# Shaping a minibinder against a DUF1653 protein

A tryptophan, with a second one right beside it, marks the site on our target, a DUF1653 domain-containing protein from Burkholderiales. Structures and binding changes here all come from a computational model judging predicted interfaces, with nothing measured.

Target sequence: MTDHDLPPLNATPPGLYRHYKGGWYEVLDTVRCSETLQGMTLYRALYGGWGWWVRPAAMFGETAEFEGRTQPRFQRHQLTELRLDDRATATALIAHLRGRAMRHGVDLDVALRPPPPEPTTCCGRGCNGCVWDGYYTALGYWRDDALDLLRTATAAPAGPPA

Starting minibinder, 87 residues: DVRVRFERALYFDPKAKPDDDGPYPVRPVPVEDVRASLDGDRVTVSFTFDGKPRSRTAPREQRVFSYSDSTDDGRTLFVRAVYQLRR

Co-folded model of the target and the binder:
Amino acid sequence: MTDHDLPPLNATPPGLYRHYKGGWYEVLDTVRCSETLQGMTLYRALYGGWGWWVRPAAMFGETAEFEGRTQPRFQRHQLTELRLDDRATATALIAHLRGRAMRHGVDLDVALRPPPPEPTTCCGRGCNGCVWDGYYTALGYWRDDALDLLRTATAAPAGPPA
Amino acid sequence: DVRVRFERALYFDPKAKPDDDGPYPVRPVPVEDVRASLDGDRVTVSFTFDGKPRSRTAPREQRVFSYSDSTDDGRTLFVRAVYQLRR
């Protein structure tokens, strides 16, 4: 049996996703399992061990019930609308944009200034919130510049299929 | 003329079930001699894995090569590359 004879896969849209328990992931592809012939979502944790995983695409896209609420198991997030107010989100955003750029042949560490450094603790007794607000604001500008670079790098005149 | 850019080759063991419907871990693997050729409205992408040649044909407009098949030890190998027509 060749893949010519198989139905097309229902692809999981690539991008940045958040699991309903709060972990950030990126979806890279949907691939066919050779044993079951089903579509498998290929994704990567943007935290901890940074592991690469697959699971059936139908399960990736299903809703889940958790603590009395029903929500998607993985929710896709638009990068321009991403709220930047915690370290886990900042870490995931930076890693995701670096990875996406590299997959298009762009090294963000060369093509763009580095992301803002994370603050250290305030000297003695100070307002941690103030320095972190500045950090997340600067990170937002960095994100916007990175997205502009990616738009330029991926805006081929021939255009990819819709 | 056609150019190909290799992106990734990975595989996993579909028989290594985690708990219930949990995720399967995936490993990167090396491939060699990634090439593409154009024949009419089809592009053939080929590569070597573990000393054995493999290939697949796709429509020229697809631009994405996506390959899945079994390895000799029963795992799923998948390979992704991007190809472009140069003219």
């Amino acid at each position: 049996m060749t893949d010519h004879d198989l139905p097309p896969l229902n692809a999981t849209p690539p991008g940045l996703y958040r699991h309903y328990k709060g972990g950030w992931y990126e979806v890279l592809d949907t691939v066919r399992c050779s044993e079951t012939l089903q579509g498998m979502t290929l994704y990567r944790a943007l935290y901890g061990g940074w592991g690469w995983w697959v699971r059936p695409a139908a399960m990736f896209g299903e809703t889940a019930e958790f603590e009395g609420r029903t929500q998607p198991r993985f929710q896709r997030h638009q990068l321009t609308e991403l709220r930047l107010d915690d370290r886990a989100t900042a870490t995931a955003l930076i890693a995701h944009l670096r990875g996406r750029a590299m997959r298009h042949g762009v090294d963000l560490d060369v093509a763009l200034r580095p992301p803002p450094p994370e603050p250290t603790t305030c000297c003695g007794r100070g307002c941690n919130g103030c320095v972190w607000d500045g950090y997340y604001t600067a990170l937002g500008y960095w994100r916007d510049d990175a997205l502009d670079l990616l738009r330029t790098a991926t805006a081929a005149p021939a255009g990819p299929p819709a | 003329d056609v150019r190909v850019r290799f992106e990734r080759a990975l595989y996993f063991d579909p028989k290594a079930k985690p708990d219930d419907d949990g995720p399967y871990p995936v490993r990167p693997v090396p491939v060699e001699d990634v090439r593409a050729s154009l024949d009419g409205d089809r592009v053939t992408v080929s590569f070597t894995f573990d000393g054995k040649p493999r290939s697949r044909t796709a429509p020229r407009e697809q631009r994405v090569f996506s390959y899945s098949d079994s390895t000799d030890d029963g795992r799923t190998l998948f390979v992704r590359a991007v190809y472009q027509l140069r003219r």

At the outset, binder strands 1 and 2 and the adjoining loops meet the target's W52, W53 and V54, while strands 6 and 7 contact the stretch from target D29 to S34. Mutations always refer to the binder.

## Design 1

What do F12W in strand 1 and D21Y in a loop do? The design ranks far lower, with no reliable pose. Originally, F12 rests against target C33, M40 and V54, and D21 against target M59. Either larger ring might crowd its surroundings.

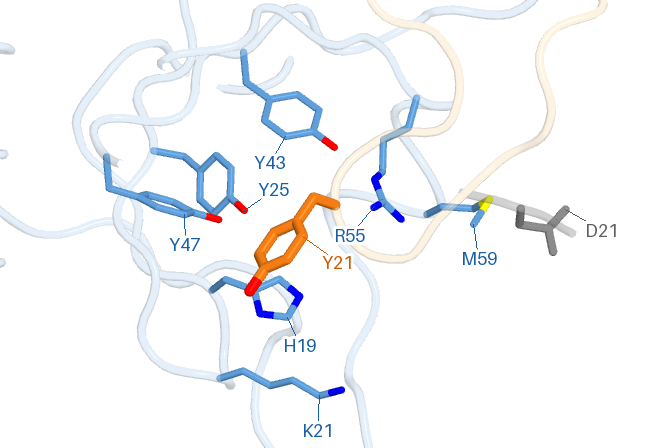
D21Y laid onto the earlier pose near target R55 and M59, with the old side chain gray, the new one orange and target residues blue. In every panel, a dashed line is a polar contact in that particular model; only those that persist from model to model count as bonds in the text.

## Design 2

How about R8E/S66E/S68E, across strands 1 and 6? It comes out far behind, and the model cannot place it confidently. R8 lay against target W52, S68 hydrogen-bonded to the backbone of target R32, and S66 grazed target D3. Added negative charge may sit badly near the target's D3 and D29.

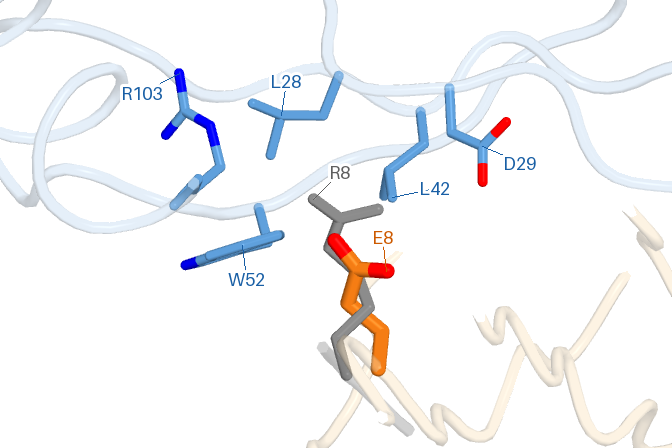
R8E overlaid on the earlier pose, with target D29, W52 and R103.

## Design 3

Does R5K, in strand 1, matter? It is predicted to be harmless, with no real gain. The arginine's hydrogen bond to the backbone of target R103 gives way to a glancing contact, so that bond seems dispensable. We keep R5.

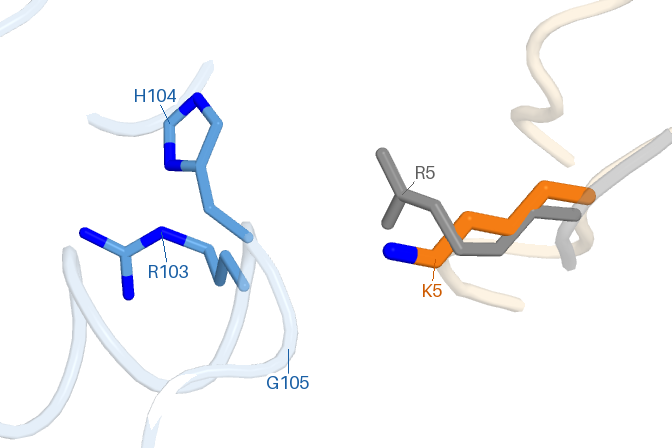
R5K beside target R103 and G105.

## Design 4

And P23S, in strand 2? It ranks higher and becomes the best design so far. Proline leaned on target W53 and R55; serine keeps the W53 contact and hydrogen-bonds to target Y43. Binder D21 also leaves target M59 for salt bridges with target R55 and R73 and a hydrogen bond to target H19. Removing proline's rigid ring may let the neighboring loop settle differently.

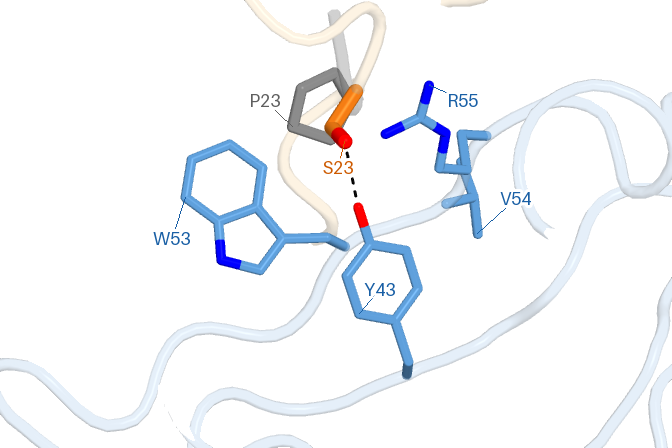
P23S with target Y43, W53 and R55.

## Design 5

Now what of the loop mutations K15E/D21R? They are predicted to bind far worse than design 4, with no dependable pose. Both reverse a charge: K15 sat near target E35, and D21 paired with target R55 and R73. Like charges would now face each other at both places, a plausible cause.

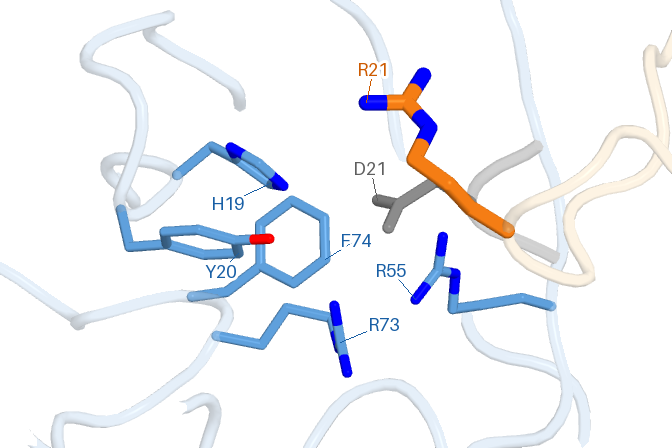
D21R with target H19, R55 and R73.

## Design 6

Where does R8Y/L10M/Y24R, in strands 1 and 2, take us? It outperforms design 4 in silico, and all three mutations carry forward. R8 sat near the like charge of target R103; tyrosine instead hydrogen-bonds to target D29 and lies against D29, V31 and L42. M10 touches target L42 and W52, as leucine did. R24 loses contact with target M40 but keeps the backbone bond to V54.

The tyrosine is a tempting explanation, though it is not tested alone. The gain comes despite the binder losing its bonds to target H19, Y43 and R73.

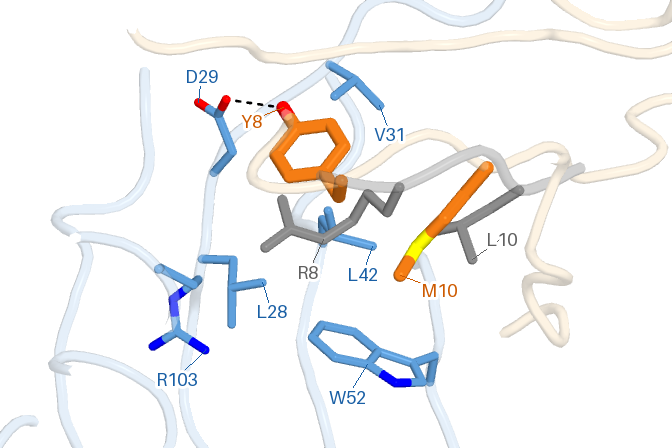
R8Y and L10M among target D29, V31, L42 and W52.

## Design 7

What happens with Y8I/Q84I, in strands 1 and 7? The pair ranks lower than design 6. Isoleucine retains only target L42, giving up V31 and the hydrogen bond to D29. Position 84 has no lasting target contact either way, so the loss probably reflects tyrosine's reach and hydroxyl.

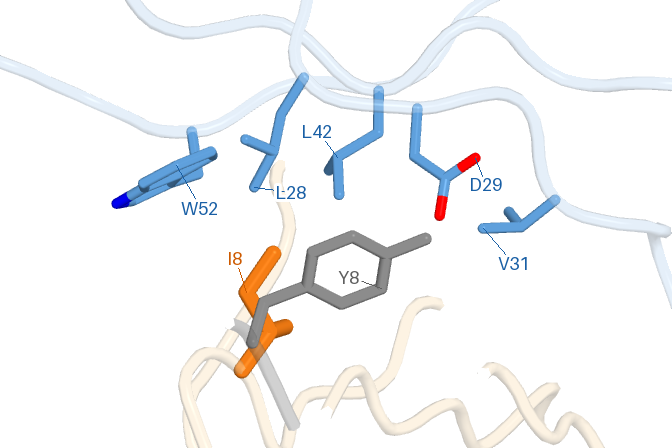
Y8I with target D29, V31 and L42.

## Design 8

How does P25F/Y67I/S68G, in strands 2 and 6, fare? It falls far behind in the prediction. F25 meets target W53 just as proline did, and I67 merely brushes target D3. Glycine at 68 loses serine's hydrogen bond to the backbone of target R32 and may loosen the strand, but the blame cannot be divided.

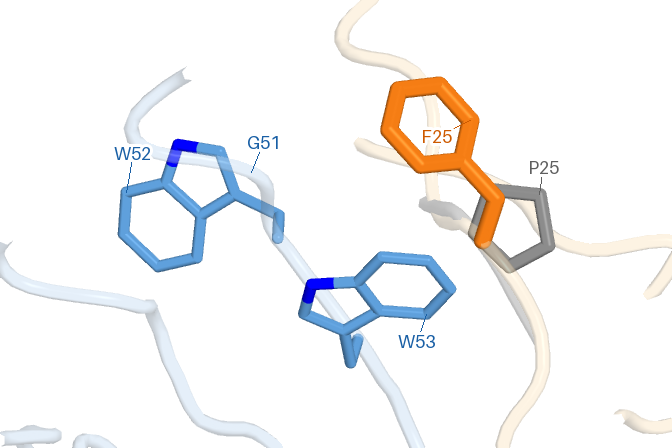
P25F beside target W52 and W53.

## Design 9

What about M10P/F12Y in strand 1, together with D19E in a loop? This design underperforms badly in silico and finds no convincing pose. M10 covered target L42 and W52, while D19 hardly reached W53. Proline lacks the backbone NH used in strand pairing, and tyrosine brings a hydroxyl toward the nonpolar target C33, M40 and V54. Either could be costly.

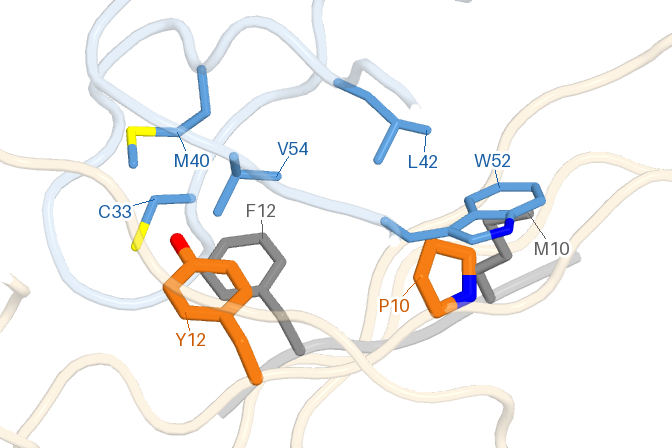
F12Y and M10P with target C33, M40, L42, W52 and V54.

## Design 10

What follows from G22S/D69G, in strands 2 and 6? The ranking drops steeply, and placement is uncertain. G22 only skimmed target V54, R55, P56 and M59, and D69 only skimmed target S34. Such light contacts explain little; changing where glycine sits may disturb the binder's backbone.

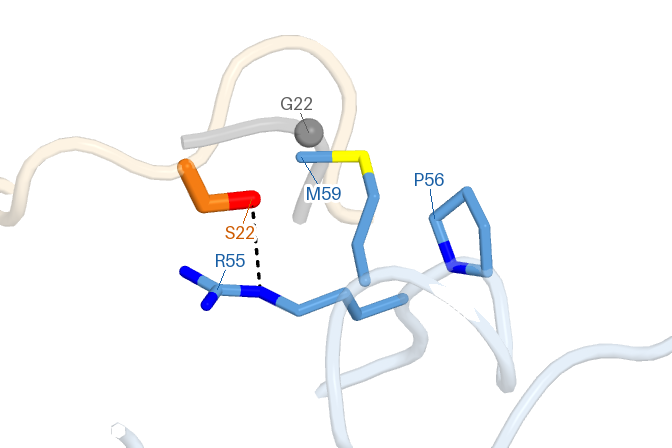
G22S near target R55, P56 and M59.

## Design 11

Suppose we make F12M/F78M, in strands 1 and 7? Predicted binding is much worse. M12 scarcely reaches target V54 and loses C33 and M40. M78 keeps target V31 but trades L42 for V54, and binder T76 loses a hydrogen bond to target S34. Flexible methionines may fill this surface less well than the rings.

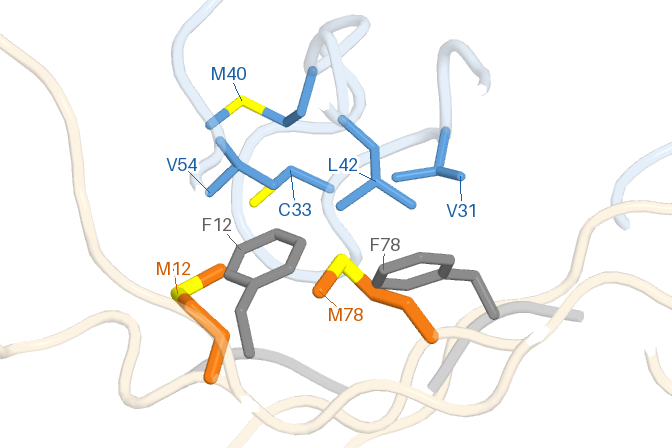
F78M and F12M with target V31, C33, M40, L42 and V54.

## Design 12

What does G22P do alone, in strand 2? It is predicted to be harmful. Proline presses on target R55 and M59, which glycine only grazed, while binder D21 stops packing against R55. Extra contact apparently fails to repay the loss of glycine's small size or flexibility.

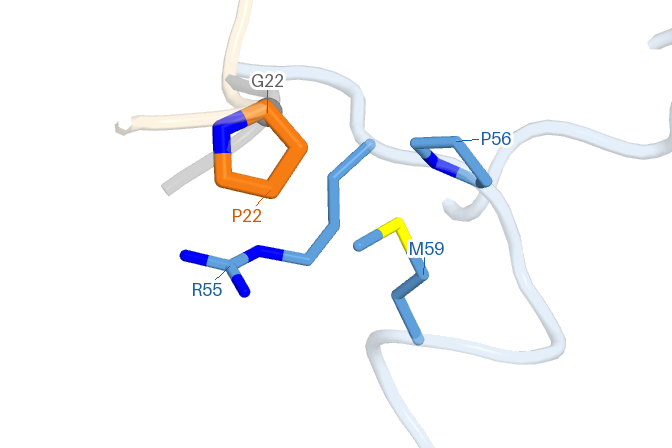
G22P against target R55 and M59.

## Design 13

And F12E/S23N, in strands 1 and 2? The design ranks far lower, and its pose shifts. N23 hydrogen-bonds to target Y43 and R55, which serine was only brushing, but E12 makes no stable contact with the target. A carboxylate is a poor match for C33, M40 and V54, and losing that patch probably outweighs the new bonds.

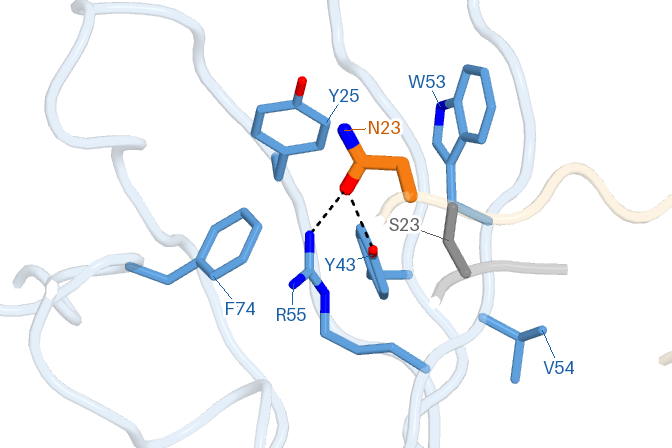
S23N with target Y43, W53 and R55.

## Design 14

How does the model take D69F, in strand 6? It comes out far behind, without a trustworthy pose. The aspartate had only faint contact with target S34, so contacts do not explain this. With design 10, it hints that D69 supports the binder's own structure.

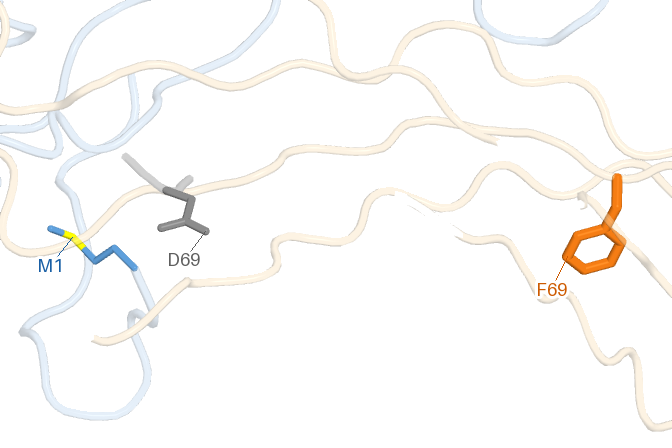
D69F laid onto the earlier pose, with target M1.

## Design 15

What comes of Y11A/F78I, in strands 1 and 7? It ranks higher than design 6 and becomes the best design so far. Position 11 has no persistent target contact before or after, and I78 touches target V31 and L42 just as phenylalanine did. A branched side chain may fit better and favor the strand, but the contacts do not reveal which mutation helps.

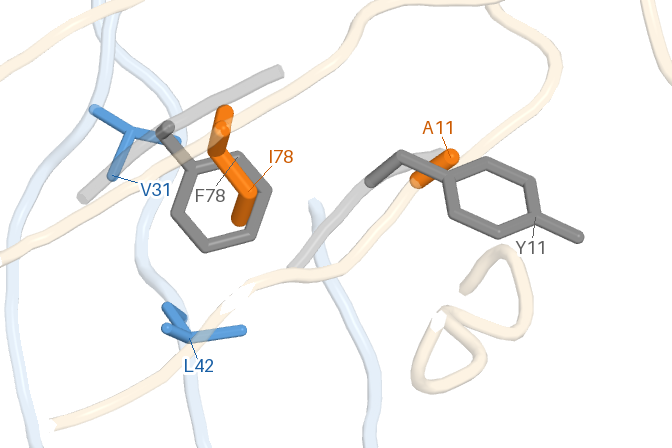
F78I and Y11A, with target V31 and L42.

## Design 16

What is the effect of M10Y/R80H, in strands 1 and 7? It is predicted to bind far worse than design 15. Y10 keeps methionine's contact with target W52 and adds a hydrogen bond to it, but the shorter, mostly neutral H80 loses the salt bridge to target D29. Binder Y8 also lets go of D29, and abandoning that aspartate may account for the drop.

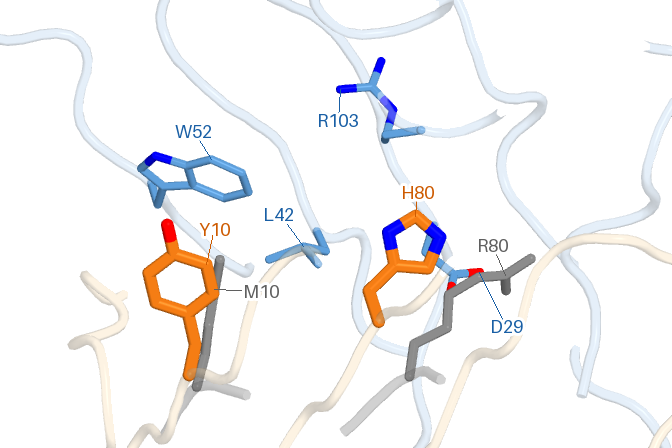
M10Y and R80H with target D29, L42 and W52.

## Design 17

Does E7L, in strand 1, change anything? It ranks about level with design 15 and is not kept. Leucine rests on target R103, which glutamate hardly touched, while binder Y8 stops packing against target D29. The changes may cancel, or both may matter little.

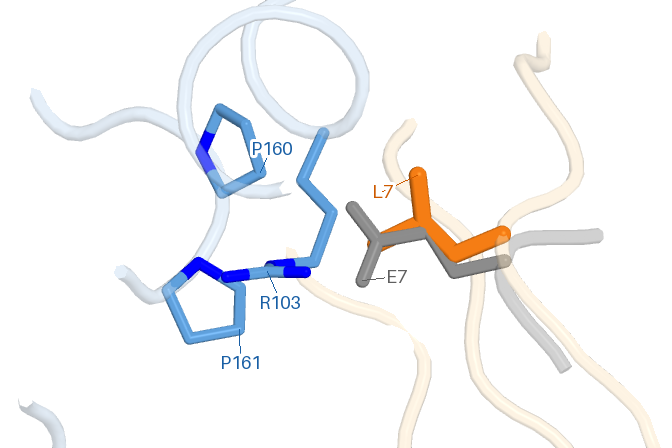
E7L beside target R103.

## Design 18

How about M10L/Y67L/R80K, in strands 1, 6 and 7? The prediction is essentially unchanged, so design 15 stays. L10 adds target L42 to the W52 contact, position 67 still makes no regular target contact, and K80 preserves the salt bridge to target D29. Position 80 appears to need a long, positive side chain more than arginine specifically.

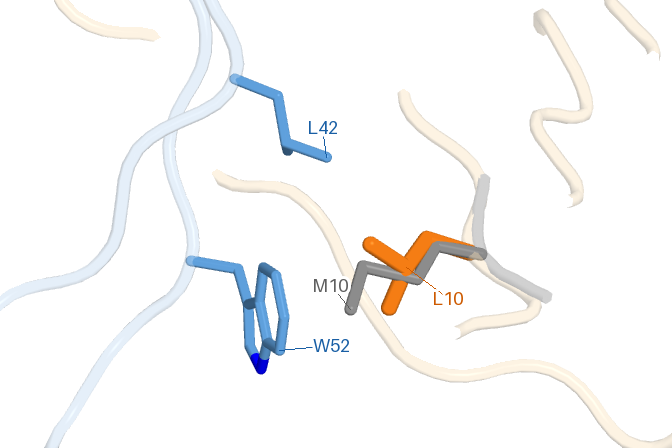
M10L with target L42 and W52.

## What does this target want?

Design 15 is the best overall. It carries R8Y/L10M/Y11A/P23S/Y24R/F78I, ranks far higher than the start, and has a confidently predicted interface.

Final sequence: DVRVRFEYAMAFDPKAKPDDDGSRPVRPVPVEDVRASLDGDRVTVSFTFDGKPRSRTAPREQRVFSYSDSTDDGRTLIVRAVYQLRR

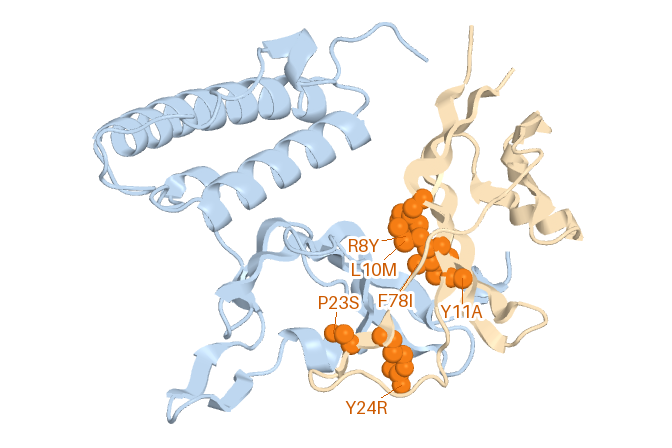
The final complex, with the target pale blue, the binder pale orange and side chains that differ from the start as orange spheres.

The predictions favor a nonpolar center: phenylalanine at binder position 12 against target C33, M40 and V54, methionine or leucine at 10 against W52, and isoleucine at 78 against V31 and L42. Every design replacing F12 ranks far lower, though each also carries other mutations.

Around that center, they favor tyrosine at 8 and arginine or lysine at 80 for target D29, aspartate at 21 for target R55, and serine at 23 beside target W53. The best design also retains backbone hydrogen bonds from binder residues 24 and 26 to target V54 and W52, and hydrogen bonds from binder S68 and T76 to target R32 and S34.

They argue against charge reversals facing target E35 or R55, proline at binder position 22 and phenylalanine at 69. Binder G22 and D69 look worth keeping despite their light contact, while added hydrogen bonds do not rescue designs that give up the nonpolar center or target D29.